Engineer: The target is UPF0213 protein NMA2126 from Neisseria meningitidis.

Target sequence: MNASNWSLYLILCENSAFYCGISPNPQQRLAAHTAGKGAKYTRVFKPVAMRIVAGGMDKGTALRQEIAVKKLTAAQKRKLWEQAEKMPSET

Starting minibinder: DEEKARLERLMREAVREVDGMDELSPSTKAHMKEFIRTYFRLLAGPISTSLLRTLESIADKLSDDEVEILDDIINDLLMQ

Predicted structure:
């Protein structure tokens, strides 16, 4: 069975834009973005918050979901952001 | 059209950025560039199952860190 540890996340940046990404360790990715070791964009517009849109995915599923999210409008991304707050509270 | 032309310019810029990363082996550069081209094809048109399988196959040849580097490169360009 393929590992299913990838998450799709959204980062709300200082300029109210959403930075979309995938990672098997989203907490580590947030730390990298916050420390200025991530994308150039998040060095200029610092992360404010992160939410997990979907977790427990294999890499292929995560890539598919990421591409779909990147095709969304800002309003649609905001809707995903709002819905992600309802994810189970674990760890 | 203008969106396709924009995506092609961004794809070429991403490929050029990977080419300039001297710390990467030629094999890794080749896989990363193939990833970028496939990813931008998926962005430019309907999401194709065959293109997704191709992307997944390329991603399996890359480490998790390398996929995250590509994600950052692509996101920076798309956020312009």
């Amino acid at each position: 069975m393929n590992a299913s540890n990838w998450s799709l996340y959204l980062i709300l940046c200082e300029n109210s834009a959403f930075y979309c990404g995938i990672s098997p360790n989203p907490q580590q990715r947030l730390a990298a973005h916050t420390a200025g070791k991530g994308a150039k964009y998040t060095r200029v517009f610092k992360p404010v918050a992160m939410r997990i849109v979907a977790g427990g995915m294999d890499k292929g599923t995560a890539l598919r979901q990421e591409i779909a999210v990147k095709k969304l409008t800002a309003a649609q991304k905001r809707k995903l952001w709002e819905q992600a707050e309802k994810m189970p509270s674990e760890t | 059209d203008e969106e396709k032309a924009r995506l092609e310019r961004l794809m070429r810029e991403a490929v050029r950025e990977v080419d300039g990363m001297d710390e990467l082996s030629p094999s890794t550069k080749a896989h990363m560039k193939e990833f970028i081209r496939t990813y931008f094809r998926l962005l430019a048109g309907p999401i194709s199952t065959s293109l997704l399988r191709t992307l997944e196959s390329i991603a399996d040849k890359l480490s998790d860190d390398e996929v995250e580097i590509l994600d950052d490169i692509i996101n920076d360009l798309l956020m312009q």

All structures and binding outcomes here are computed predictions, not measurements.

Do Tyr39Ile and Asp71Ser make this a better binder?

Analyst: No, a worse one is predicted. Binder Ile39 still meets target Ile67 but loses tyrosine's hydrogen bonds to target Glu66 and Lys70. Binder Ser71 bonds to Glu66 but gives up a salt bridge to Lys70. Either loss could matter, and the starting sequence remains the working design.

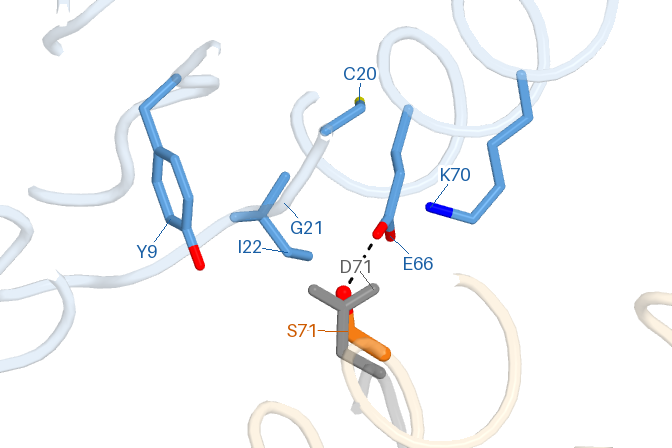
Asp71Ser near target Ile22, Glu66 and Lys70, with the old side chain gray, the new one orange and target residues blue. Dashes in these pictures mark polar contacts in a single prediction; some don't hold up in repeat predictions, and the text doesn't count them.

Engineer: Can the variant with Tyr39Phe and Asn75Gly out-bind the working design?

Analyst: Yes, slightly, in the prediction. Binder Phe39 lacks the hydrogen-bonding hydroxyl but lies against target Glu66, Ile67 and Lys70. Binder Gly75 sheds asparagine's hydrogen bonds to target Tyr19, Cys20 and Lys70. These bonds seem dispensable, though the contacts don't explain the gain. Both mutations carry forward.

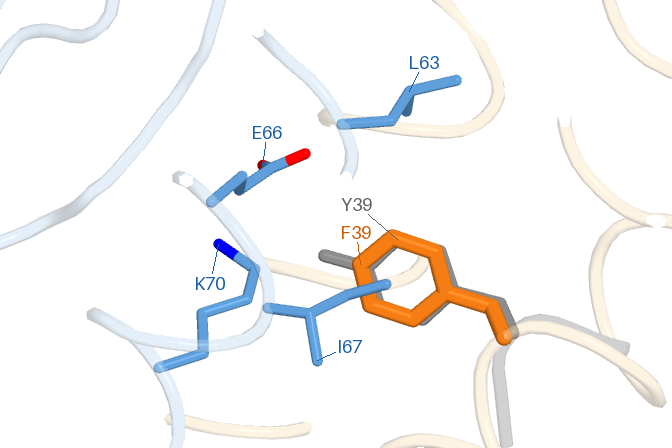
Tyr39Phe beside target Glu66, Ile67 and Lys70.

Engineer: Is Leu43Gln with Met79Phe harmful or helpful?

Analyst: Harmful, the model suggests, so neither stays. Binder Gln43 adds a hydrogen bond to target Ile67's backbone, and binder Phe79 reaches target Phe18. However, binder Leu78 leaves target Lys70, perhaps because the new side chains shift the local fit.

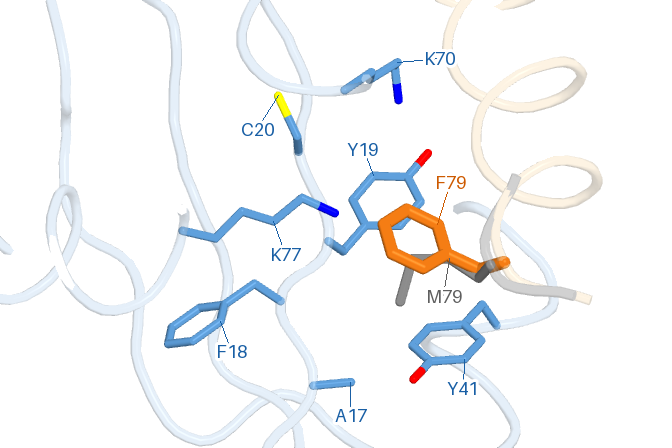
Met79Phe near target Phe18, Tyr19 and Tyr41.

Engineer: Would the Glu17Tyr variant bind weaker or stronger?

Analyst: Slightly stronger, by prediction. Glutamate in the binder's first helix only grazes target Lys40, whereas tyrosine rests against it, plausibly because a ring suits lysine's hydrocarbon stem. Binder Glu13 also gains a hydrogen bond to target Tyr41. Tyr17 joins the working design.

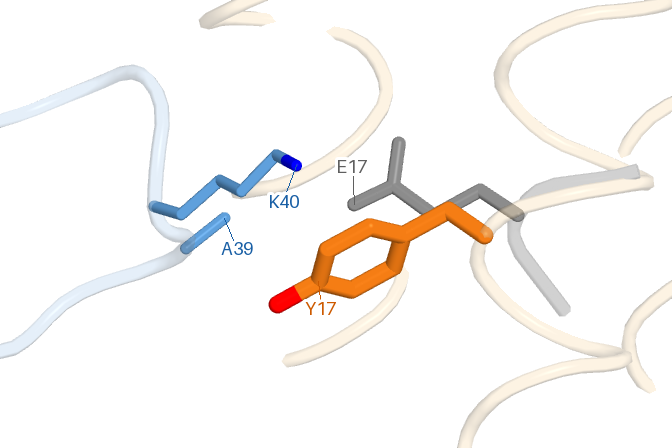
Glu17Tyr beside target Ala39 and Lys40.

Engineer: Would Val67Thr with Glu68Ile hurt the binder's grip?

Analyst: No, predicted binding holds steady. In the binder's fourth helix, Thr67 adds a hydrogen bond to target Lys59, while Ile68 loses one to target Ser23 but still touches target Trp6 and Arg29. The changes may offset each other, and neither is kept.

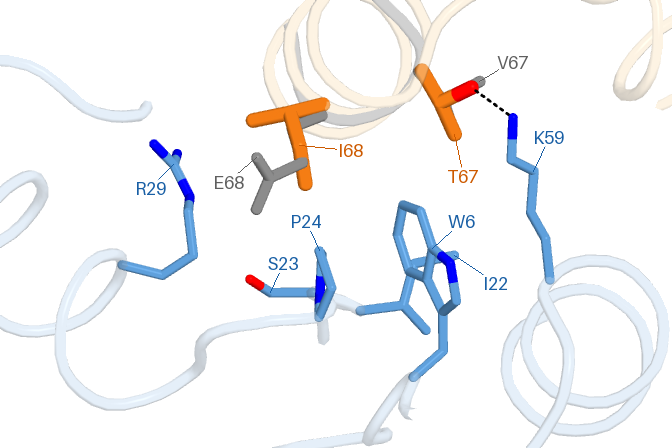
Val67Thr and Glu68Ile near target Trp6, Ser23, Arg29 and Lys59.

Engineer: Can you tell me whether Asp71His improves or worsens binding?

Analyst: It greatly worsens predicted binding and is dropped. Histidine replaces a like-charge encounter with target Glu66 by a hydrogen bond, but loses aspartate's bond to target Ile22's backbone. Binder Phe35 also parts from target Leu63. The ring may be too bulky here.

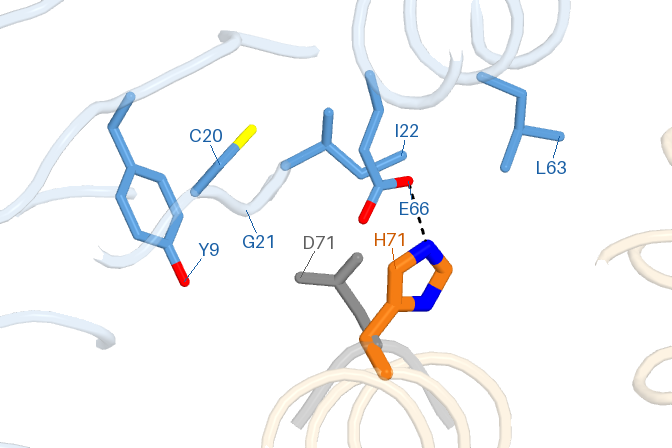
Asp71His among target Cys20, Ile22 and Glu66.

Engineer: Does Glu13Val make this a better binder?

Analyst: No, it's predicted to be no different. Valine loses the hydrogen bond to target Tyr41 and finds no lasting replacement, suggesting that bond contributes little. The binder keeps Glu13.

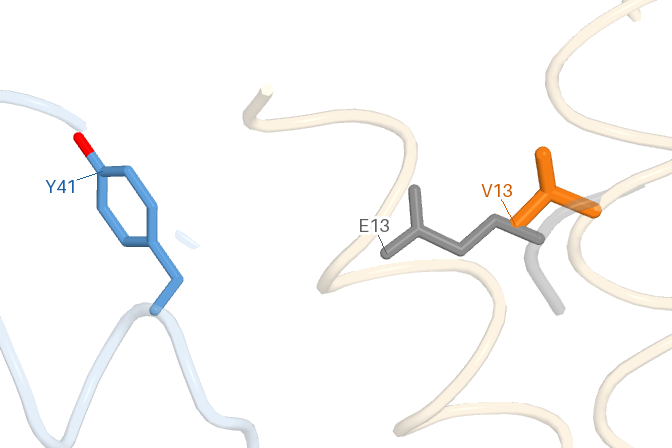
Glu13Val near target Tyr41.

Engineer: Can Ile47Leu with Leu52Phe out-bind the working design?

Analyst: No, it ties in the model, and neither is adopted. Leu47, in a binder loop, keeps target Lys71 but loses target Ile67. Binder Phe52 leans on target Arg64 as leucine does, so the extra bulk seems to add little.

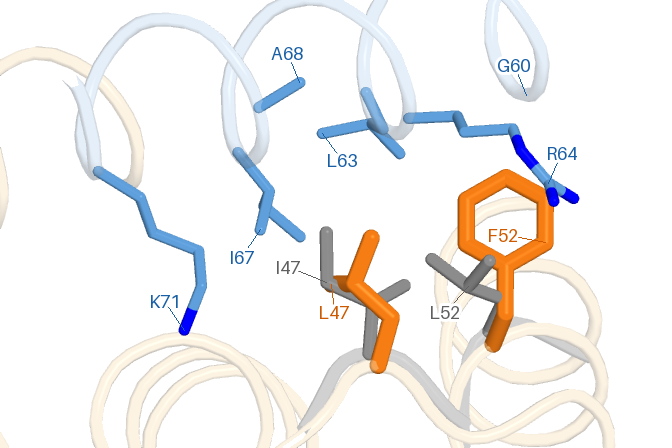
Ile47Leu and Leu52Phe near target Arg64, Ile67 and Lys71.

Engineer: Is Glu68Ile with Asp71Ser harmful or helpful?

Analyst: Helpful, according to the prediction. Binder Ile68 loses the bond to target Ser23 but offers a nonpolar surface to target Trp6, Pro24 and Arg29. Binder Ser71 trades the bond to target Ile22's backbone for hydrogen bonds to target Glu66 and Lys70, and removes a negative charge beside Glu66, plausibly easing repulsion. Neither mutation brings a gain in its earlier pairing, so context seems to matter. Both carry forward.

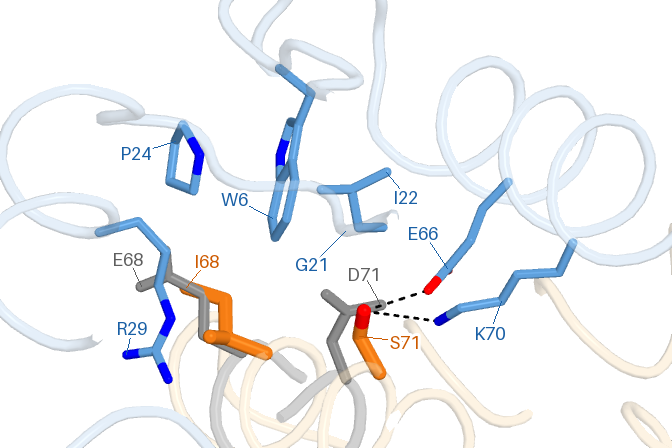
Glu68Ile and Asp71Ser near target Trp6, Pro24, Glu66 and Lys70.

Engineer: Would the variant with Val67Thr and Ile68Glu bind weaker or stronger?

Analyst: Weaker is the prediction. Binder Thr67 hydrogen-bonds to target Lys59 and binder Glu68 to target Ser23, but binder Ser71 loses a bond to target Lys70. The new bonds may not repay the cost of taking polar groups out of water. Val67 and Ile68 stay.

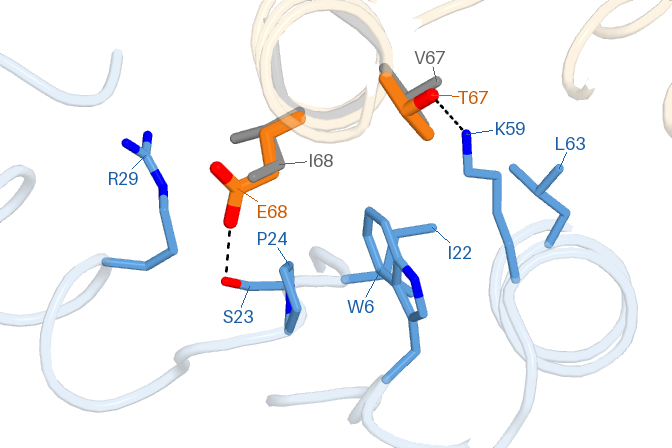
Val67Thr and Ile68Glu near target Trp6, Ser23 and Lys59.

Engineer: Would Leu43Tyr with Ile47Tyr hurt the binder's grip?

Analyst: No, binding is expected to hold. Binder Tyr43 settles against target Lys70 and Lys71, which leucine only brushes, and adds hydrogen bonds. Binder Tyr47, though, abandons isoleucine's contacts with target Ile67, Ala68 and Lys71. Gain and loss may cancel, and the working design stands.

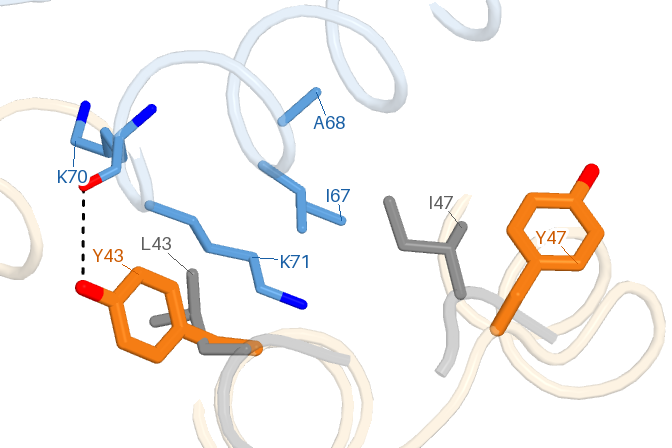
Leu43Tyr and Ile47Tyr near target Ile67, Ala68, Lys70 and Lys71.

Engineer: Can you tell me whether Leu43Glu with Met79Ile improves or worsens binding?

Analyst: It sharply worsens modelled binding, so both are discarded. Binder Glu43 meets target Lys71 without forming a salt bridge, and binder Ile79 retains methionine's partners, target Tyr19 and Tyr41. Meanwhile, binder Phe39 loses target Glu66 and Lys70, and binder Gly45 loses its backbone bond to Lys71. That disruption may explain the drop, but either mutation could cause it.

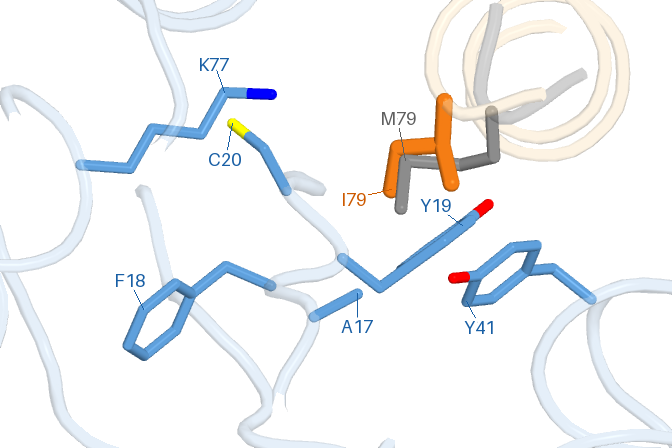
Met79Ile near target Phe18, Tyr19 and Tyr41.

Engineer: Do Phe35Tyr and Leu43Ile make this a better binder?

Analyst: No, the prediction is about the same. Either ring at binder position 35 covers target Leu63. Binder Ile43 engages target Ile67, Lys70 and Lys71 more fully than leucine, but packing slips elsewhere, including binder Leu55 against Leu63. Neither is retained.

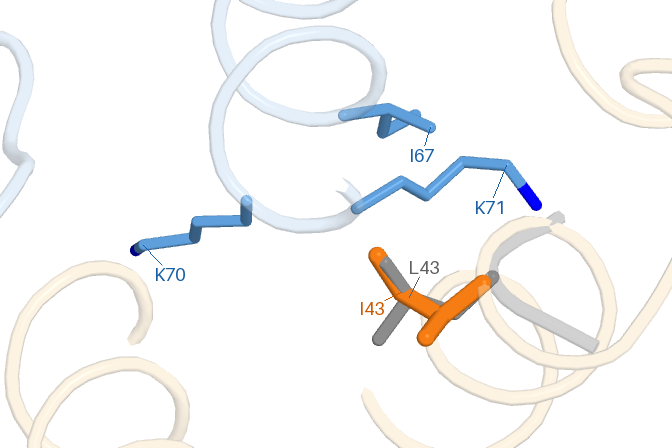
Leu43Ile beside target Ile67, Lys70 and Lys71.

Engineer: Can the variant with only Leu52Phe out-bind the working design?

Analyst: No, it's a computed tie. From the binder's third helix, phenylalanine reaches target Gly60 and Leu63 as well as Arg64, but binder Leu55 loses Leu63. One contact may simply replace another, and Leu52 stays.

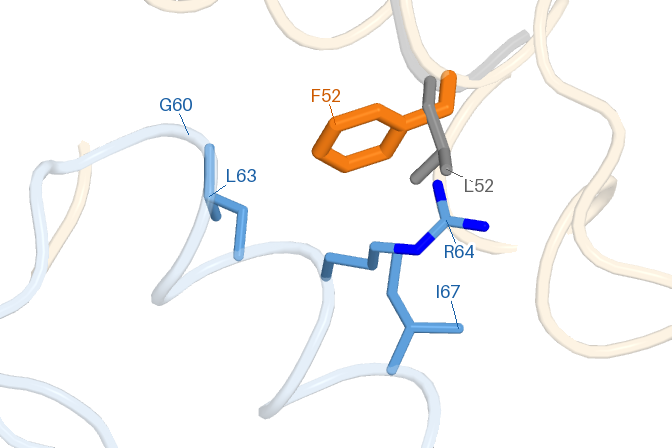
Leu52Phe beside target Gly60, Leu63 and Arg64.

Engineer: Is Asp64Leu harmful or helpful?

Analyst: Harmful, as modelled. Leucine keeps target Trp6 and adds target Pro24, but cannot make aspartate's salt bridge to target Lys59. Binder Val67 also loses Trp6 and Lys59, suggesting the charge pair helps seat the fourth helix. Asp64 stays.

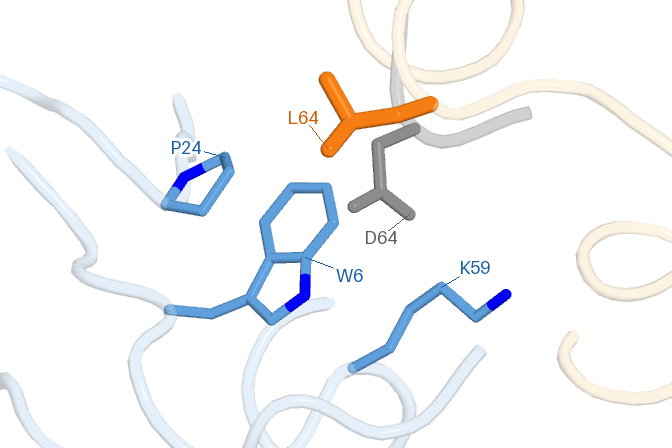
Asp64Leu near target Trp6, Pro24 and Lys59.

Engineer: Which design is best overall?

Analyst: The one carrying Glu17Tyr, Tyr39Phe, Glu68Ile, Asp71Ser and Asn75Gly, which is predicted to bind far better than the start.

Final sequence: DEEKARLERLMREAVRYVDGMDELSPSTKAHMKEFIRTFFRLLAGPISTSLLRTLESIADKLSDDEVIILSDIIGDLLMQ

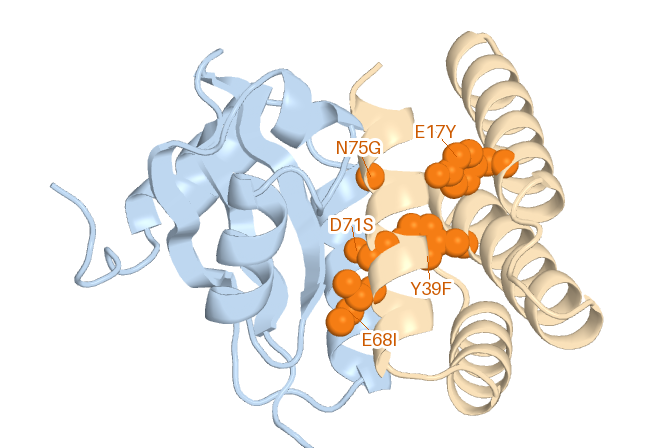
The final complex, with the target pale blue, the binder pale orange and side chains that differ from the start as orange spheres.

Engineer: What does this target want from a binder?

Analyst: The predictions favor nonpolar packing along the target helix from Leu63 to Lys71, supplied by binder Phe35, Phe39, Leu42, Ile47, Leu52 and Leu55. Tyrosine at binder position 17 adds a little.

On the binder's fourth helix, they favor an acidic residue at 64 for target Lys59, nonpolar residues at 67 and 68 against target Trp6, and, together with Ile68, a small, neutral hydrogen-bonding residue at 71 for target Glu66 and Lys70. Binder Asp72, Asp76 and Met79 cover the patch around target Tyr19, Arg29 and Tyr41, though those aspartates are never varied.

The predictions argue against histidine at binder position 71 and leucine at 64. They also disfavor pairing glutamine or glutamate at 43 with a replacement for Met79. Extra contacts alone are a poor guide, since a local gain often comes with a loss elsewhere.